Designing a minibinder for a Haloarchaeobius pyridoxamine 5'-phosphate oxidase family protein

The target is a pyridoxamine 5'-phosphate oxidase family protein from Haloarchaeobius, possibly just one domain of it.

Target sequence: MEHVEYVYTFGMEPDEVERRLTEQGHGTLALADEGDAYAIPISYHYDAEDERILVRLAEHEGSDKMHYAETTTTATLVLYGSPESDESWSIVVRGGLTPADDLTDAEINELYQPIRVFGEDVAELEPTFWALHPDEITGRRTGDVGEE

Starting binder: SGIFFKLMGLAAEFEKNVDDPKKALEVLEKLYDEAERYLEENIKSEKDYNLILKEVTLRVLYLKQKIENGEMDALQKKKFFHKIIFDFLNRIH

Modelled complex:
């Protein structure tokens, strides 16, 4: 049996989940080709209204991320509080990952800023947009009374 | 240590100084310098180098403008600083 001395963890309330997803804007995206796992750092935009998480994926020579994005059955986004934070929390989002071709100008600006603002040639940048459609969201945090 | 740890260190420094525009801009310049140095040392394709450096430059200039004009609160500045880092890390990974 495990014997540990640590701070109790709690399930995260929906309002806190939405707040953390909105405020964080970055994490680790895990993808898979059958049993072959592939994890990458990403920035994202959480679209609470459409219940999806938008990411931009771009490649350079020698990168394989598009293969995994196209192949994965489930994508997982993991985010957690920084070491500089007084709070310990994590969120795991699991769902399907699909190409996104219906972005509004506001959504594009969140993902492409400031490239589009300056009128640069977006086609030369070869960006692809993807949407993570959450099926499960699990949030954990330390207790708010004893964590201090 | 690798580029990830260097950039995370800069993010912590930026957060510490987020309400001091002069110091925040100095950290933002360090971010640009570290990213440019990494690309010069590690990206062999001239096409990729130019595209990635352009992306970093434009994002750095955007945040610089927002800081100088007082157009972002502390949370917005910190979030965008991390966006520059993670877009860069995604691009070079």
């Amino acid at each position: 049996m495990e014997h540990v001395e640590y701070v109790y963890t709690f399930g995260m309330e929906p309002d806190e989940v939405e707040r953390r997803l909105t405020e964080q804007g970055h994490g680790t995206l895990a993808l898979a080709d059958e049993g072959d796992a592939y994890a990458i750092p990403i920035s994202y935009h959480y679209d609470a209204e459409d219940e999806r998480i938008l990411v931009r994926l771009a490649e350079h020579e020698g990168s394989d991320k598009m293969h995994y994005a196209e192949t994965t059955t489930t994508a997982t986004l993991v985010l957690y509080g920084s070491p500089e934070s007084d709070e310990s929390w994590s969120i795991v989002v699991r769902g399907g990952l699909t190409p996104a071709d219906d972005l509004t100008d506001a959504e594009i600006n969140e993902l492409y800023q400031p490239i589009r603002v300056f009128g640069e040639d977006v086609a030369e940048l070869e960006p692809t947009f993807w949407a993570l459609h959450p099926d499960e969201i699990t949030g954990r945090r330390t207790g708010d009374v004893g964590e201090e | 240590s690798g580029i990830f740890f260097k950039l995370m260190g800069l993010a912590a420094e930026f957060e510490k100084n987020v309400d001091d525009p002069k110091k925040a801009l100095e950290v933002l310049e360090k971010l640009y310098d570290e990213a440019e140095r990494y690309l010069e040392e590690n990206i062999k394709s001239e096409k990729d180098y130019n595209l990635i450096l352009k992306e970093v430059t434009l994002r750095v200039l955007y945040l610089k403008q927002k800081i100088e004009n007082g157009e972002m609160d502390a949370l917005q500045k910190k979030k965008f600083f991390h966006k520059i880092i993670f877009d860069f890390l995604n691009r070079i990974h």

All structures and outcomes here are computed predictions, and none has been tested experimentally.

Round 1. Carrying H93F, the binder is predicted to attach about as firmly as the starting design, our first reference. Its C-terminal His93 rests against the target's Tyr38, Ile40 and Pro41, whereas phenylalanine keeps only Pro41. A more hydrophobic ring brings no clear benefit, and the reference stays.

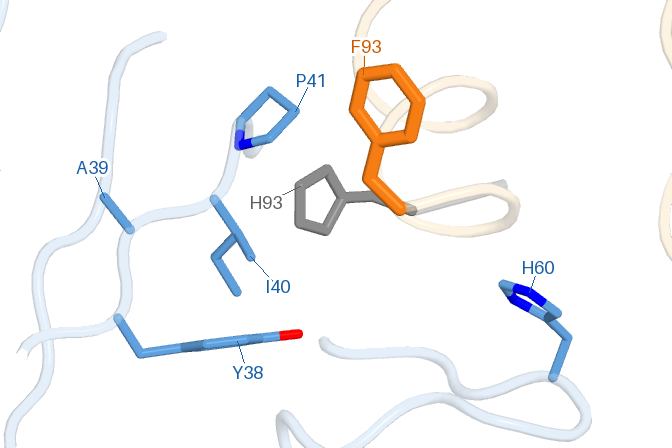
H93F near the target's Tyr38, Ile40 and Pro41, with the old side chain gray, the new one orange and target residues blue. The close-ups each come from a single predicted structure, whose polar contacts are dashed; the text goes by what most predictions agree on, which may be fewer bonds.

Round 2. The E55R variant comes out as a far worse predicted binder than the reference. Glu55, in binder helix 3, forms a salt bridge with the target's Arg56 and touches Ile115. With arginine there is no reliable docked structure to inspect, but replacing an attractive charge pair with a repulsive one is the likely cause. Glu55 stays.

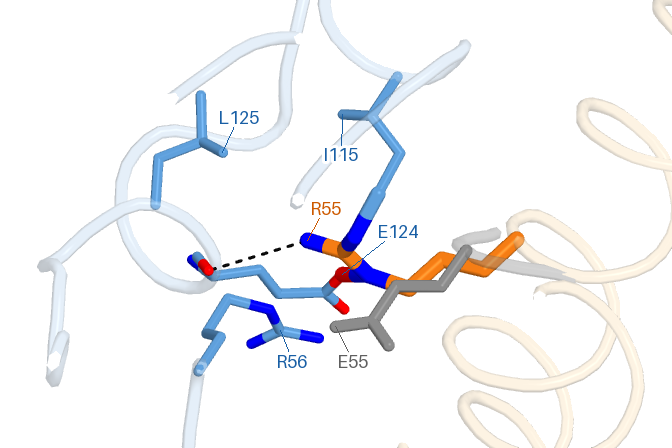
E55R beside the target's Arg56 and Ile115.

Round 3. Next is H93Y, and the predicted call is no real change in binding. Like phenylalanine, tyrosine at the binder's tip keeps the target's Pro41 and lets go of Tyr38 and Ile40. Those lost contacts apparently matter little, and His93 remains.

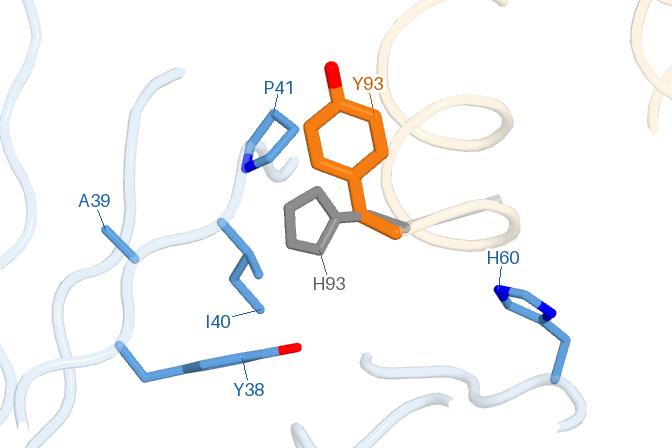
H93Y with the target's Tyr38, Ile40 and Pro41.

Round 4. With R91E, the binder is expected to hold on about as firmly as the reference. Arg91, late in binder helix 4, lies against the target's Ala58, hydrogen-bonds to the Glu59 backbone and sits near the similarly charged Arg56. Glutamate keeps Ala58, drops the hydrogen bond and forms a salt bridge with Arg56. However, helix 3 loses contacts with the target's Glu120, Leu125 and Glu126, which may cancel the gain. The substitution is not kept.

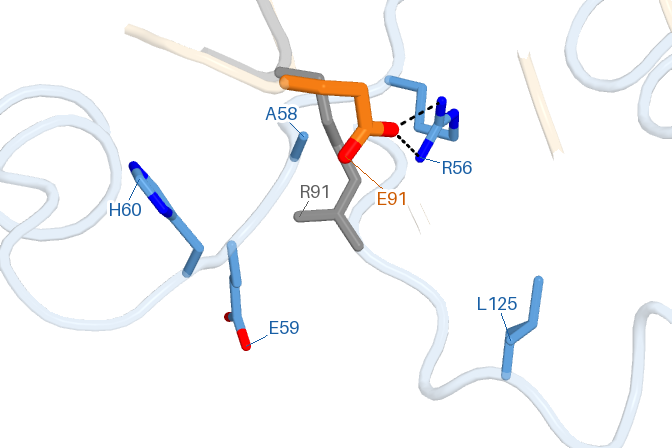
R91E among the target's Arg56, Ala58 and Glu59.

Round 5. The F80K variant is modelled as roughly the equal of the reference. Phe80, in binder helix 4, leans on the target's Gln113, while lysine only grazes Gln113 and Glu110. The binder's Tyr62 also loses its hydrogen bond to Gln113. Neither the ring nor that bond seems essential, but the reference is unchanged.

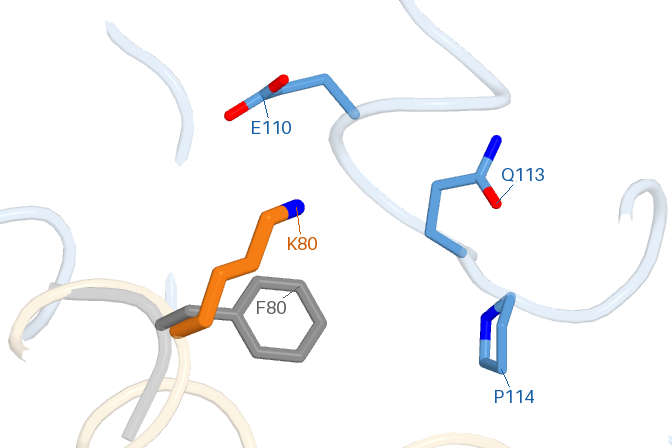
F80K near the target's Glu110 and Gln113.

Round 6. For R59Q, the prediction is enhanced binding. Arg59, in binder helix 3, touches the target's Pro114 and hydrogen-bonds to the Gln113 backbone, but puts a positive charge near Arg56. Neutral glutamine keeps only the Pro114 contact. Among other shifts, new salt bridges join the binder's Asp87 to the target's Arg56 and the binder's Lys54 to the target's Glu124. Relieving the repulsion probably outweighs the lost hydrogen bond. This becomes the reference.

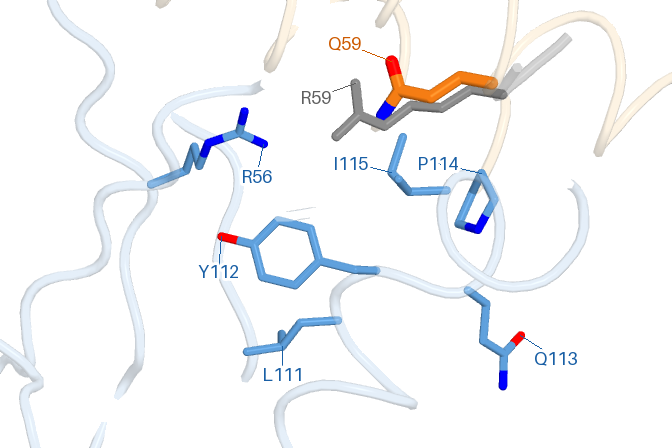
R59Q with the target's Arg56, Gln113 and Pro114.

Round 7. Carrying D48S, the binder should attach with about equal firmness, according to the prediction. Asp48, early in binder helix 3, touches the target's His60 and hydrogen-bonds to the backbone of Glu61, whose negative charge it also approaches. Serine makes no lasting contact, so it may shed the good and the bad in equal measure. Asp48 stays.

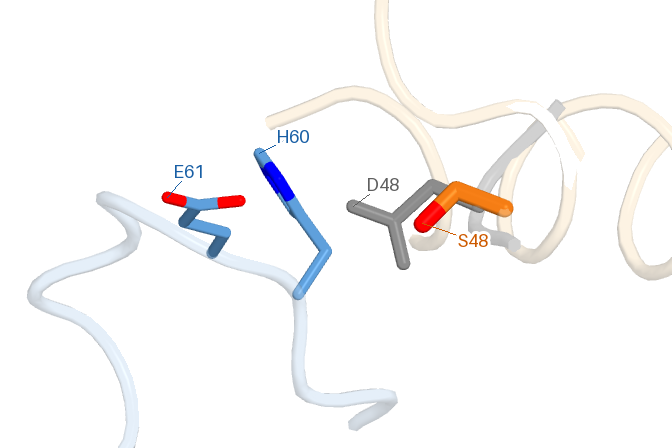
D48S beside the target's His60 and Glu61.

Round 8. The N90Q variant is a better predicted binder than the reference. Asn90, in binder helix 4, hydrogen-bonds to the target backbone at Pro41 and Ala58, while its own backbone bonds to Lys65. Glutamine gives up the Pro41 bond, keeps the others and nestles against the target's Ile42, Leu57 and Lys65. The extra methylene seems to fill this space better while preserving a neutral amide. The reference now carries R59Q and N90Q.

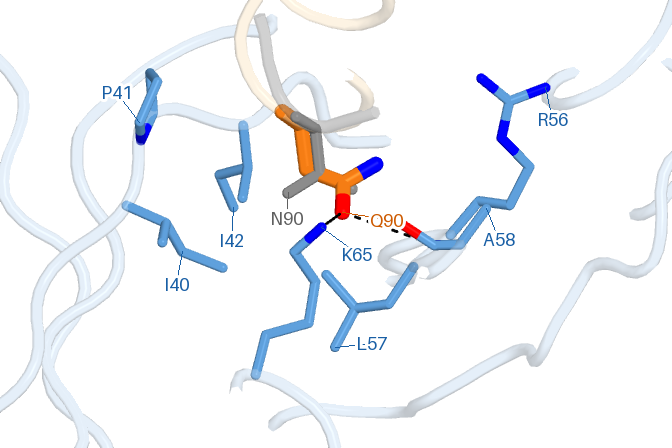
N90Q among the target's Pro41, Ile42, Leu57, Ala58 and Lys65.

Round 9. E40K has essentially no predicted effect on binding. Position 40 is in binder helix 2, and neither glutamate nor lysine there makes a persistent contact with the target. That probably explains why even a charge reversal goes unnoticed. It is not carried forward.

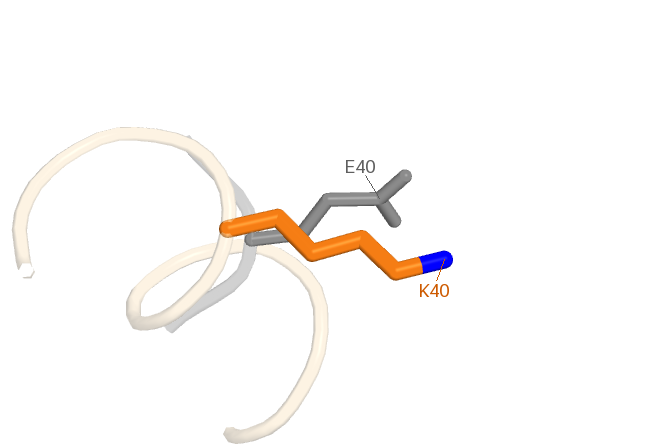
E40K, with no target residue close enough to draw.

Round 10. With K47H, the computed grip is about as firm as the reference's. Lys47, in binder helix 3, forms a salt bridge with the target's Glu126, and histidine replaces it with a hydrogen bond to the same residue. A full positive charge appears unnecessary at this spot. Lys47 is retained.

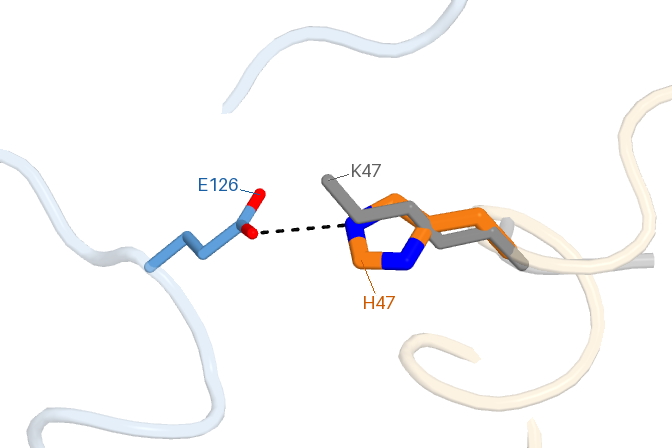
K47H next to the target's Glu126.

Round 11. The Q90K variant is predicted to be a far worse binder than the reference. The binder's Gln90 fits against the target's Ile42, Leu57 and Lys65 and hydrogen-bonds to the Ala58 backbone. Lysine yields no trustworthy binding arrangement. Plausibly, a site that accepts either neutral amide cannot accommodate a longer, positive side chain between hydrophobic residues and near the target's Arg56 and Lys65. Gln90 stays.

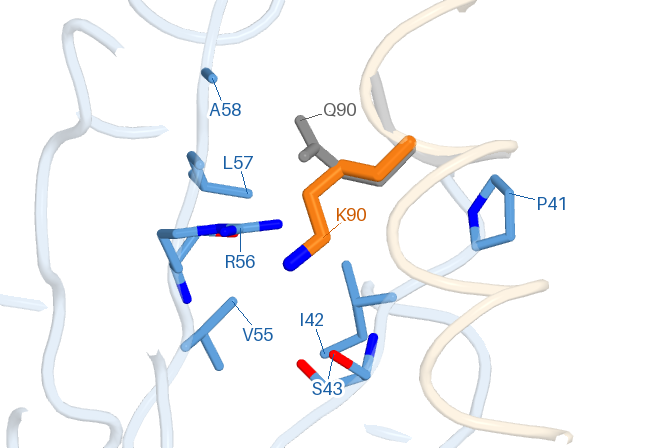
Q90K laid onto the earlier design's pose, with the target's Ile42, Arg56, Leu57 and Ala58.

Round 12. Now F86V, where the predicted call is sharply reduced binding. Phe86, in binder helix 4, spreads across the target's His26, Pro41, Ile42 and Ser43. Valine no longer reaches Ser43, and the binder's Gln90 loses touch with Ile42. Although most of the same neighbours remain, a small branched side chain presumably covers this patch much less fully than a broad ring. Phe86 is kept.

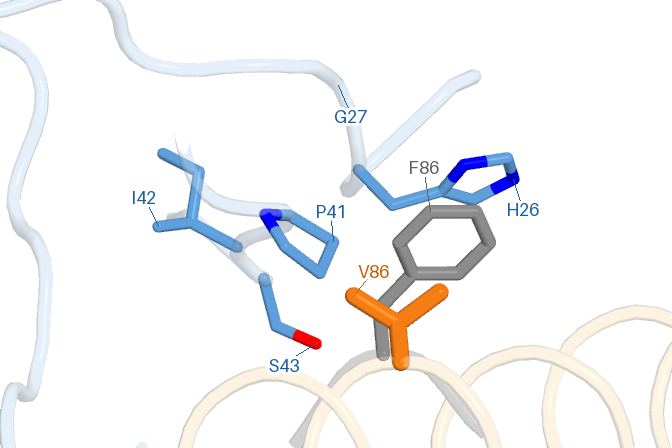
F86V over the target's His26, Pro41, Ile42 and Ser43.

Round 13. Carrying L89Y, the binder is expected to attach less firmly. Leucine and tyrosine at this helix 4 position both touch the target's Pro41. Elsewhere, the binder's Asp48 loses its interactions with the target's Glu61, and the binder's His93 slips off Tyr38. The bulkier ring may nudge the binder out of place, though the local contact does not explain the drop. Leu89 remains.

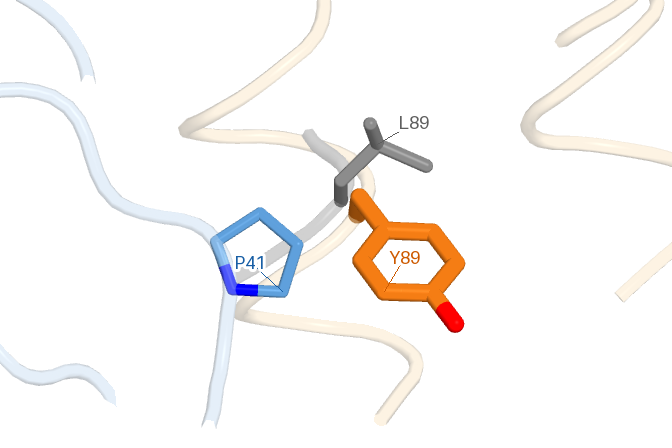
L89Y against the target's Pro41.

Round 14. The S45A variant is about as good a predicted binder as the reference. Ser45 lies in the binder loop before helix 3 and just brushes the target's Glu61, as does alanine. The hydroxyl seems to contribute little, and the reference stands.

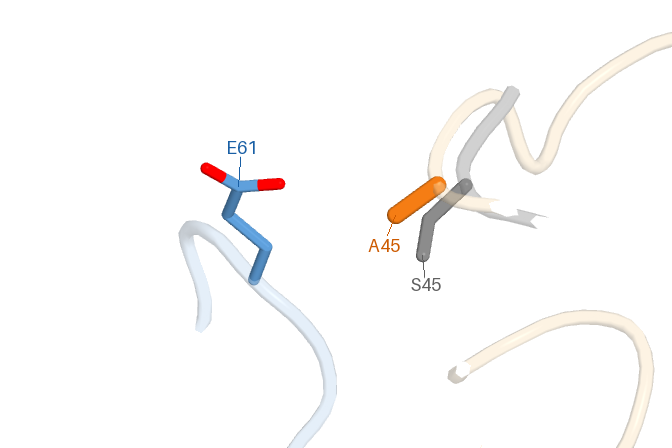
S45A near the target's Glu61.

Round 15. For I92E, the computed result is no appreciable change in binding. Ile92, at the end of binder helix 4, hydrogen-bonds to the target's His60 through its backbone, while glutamate holds no stable contact. Neighbouring contacts reshuffle, with the binder's His93 gaining Pro41 on the target and its Gln90 no longer resting against Lys65. This end of the helix looks adaptable. Ile92 stays.

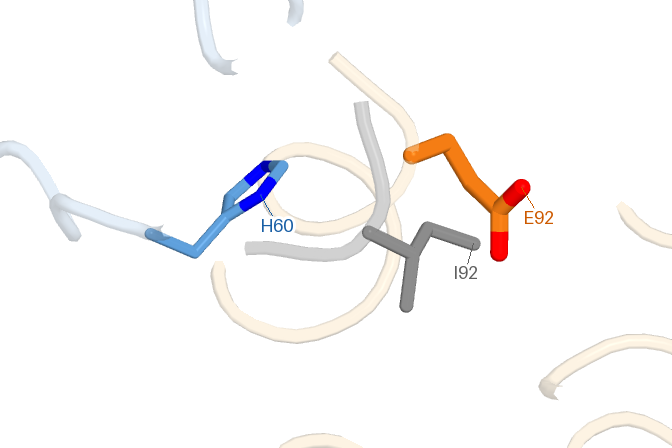
I92E beside the target's His60.

Round 16. With R91K, the binder is predicted to attach about as firmly as before. In the current reference, its Arg91 touches the target's Ala58 and hydrogen-bonds to the Leu125 backbone. Lysine loses both, gains a bond from its own backbone to His60 and brings its positive charge near Arg56. Exchanging one long cation for another gives no net benefit, so it is not kept.

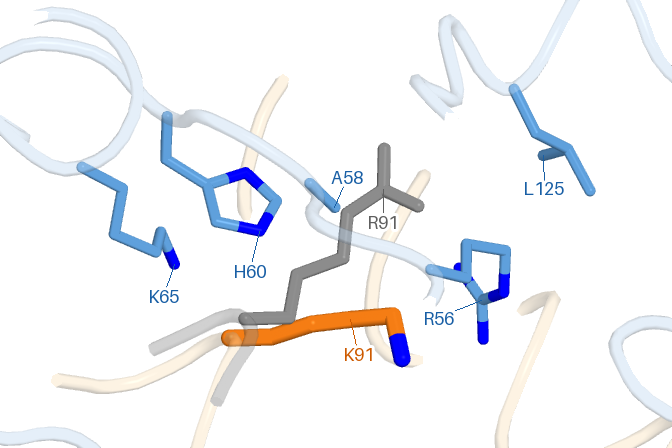
R91K among the target's Arg56, Ala58, His60 and Leu125.

Round 17. The R91I variant is a better predicted binder than the reference. Isoleucine keeps the contact with the target's Ala58 and gives up the hydrogen bond to the Leu125 backbone, while the binder's Lys83 ends up near the target's positive Arg56. These contacts alone don't account for the gain. Since arginine, glutamate and lysine all fare similarly, a compact nonpolar side chain may simply suit the surface by Ala58 better than a charged one. R91I is carried forward.

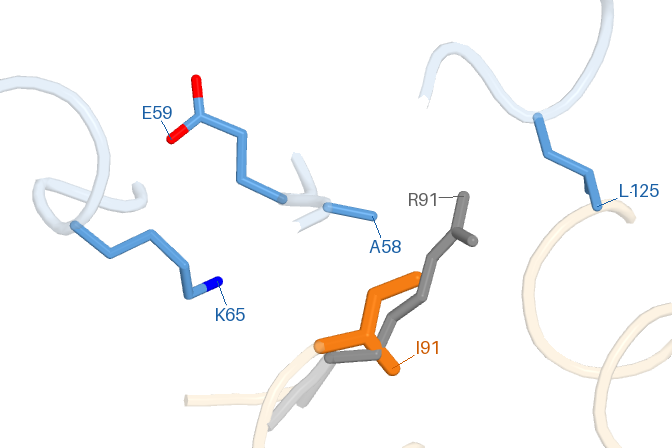
R91I with the target's Ala58 and Leu125.

The best design overall combines R59Q, N90Q and R91I. It is predicted to bind far better than the starting design, and its interface is modelled with confidence.

Final binder: SGIFFKLMGLAAEFEKNVDDPKKALEVLEKLYDEAERYLEENIKSEKDYNLILKEVTLQVLYLKQKIENGEMDALQKKKFFHKIIFDFLQIIH

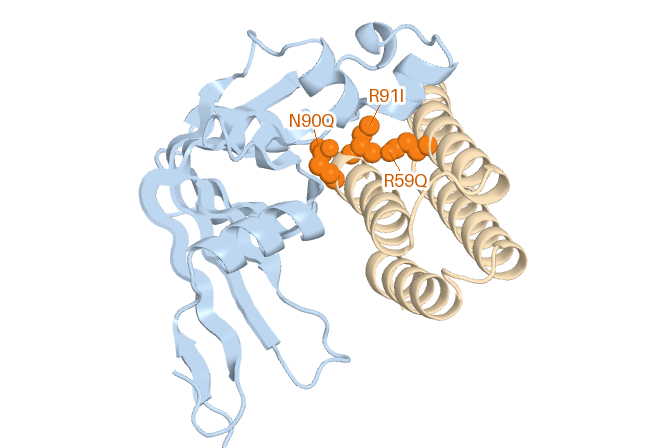
The final complex, with the target pale blue, the binder pale orange and the side chains that differ from the start as orange spheres.

So what does this target want? The predictions favor an interface built on binder helices 3 and 4, with charges arranged to suit the target's Arg56. Keep the binder's Glu55 acidic and position 59 neutral, as glutamine. The binder's Asp87 also pairs with Arg56, though it was never varied. On helix 4, the favored side chains are a broad aromatic at 86 over the target's His26 and Pro41 to Ser43, leucine at 89 against Pro41, glutamine at 90 beside Ile42 and Leu57, and isoleucine at 91 against Ala58.

The binder's Leu58, Leu61 and Tyr62 cover the target's largely hydrophobic stretch from Pro114 to Phe118, but their importance is untested. Binder positions 40, 45, 47, 48, 80, 92 and 93 tolerate the substitutions tried without a clear gain. The predictions argue against a positive side chain at 55, 59 or 90, shrinking Phe86 to valine, and enlarging Leu89 to tyrosine.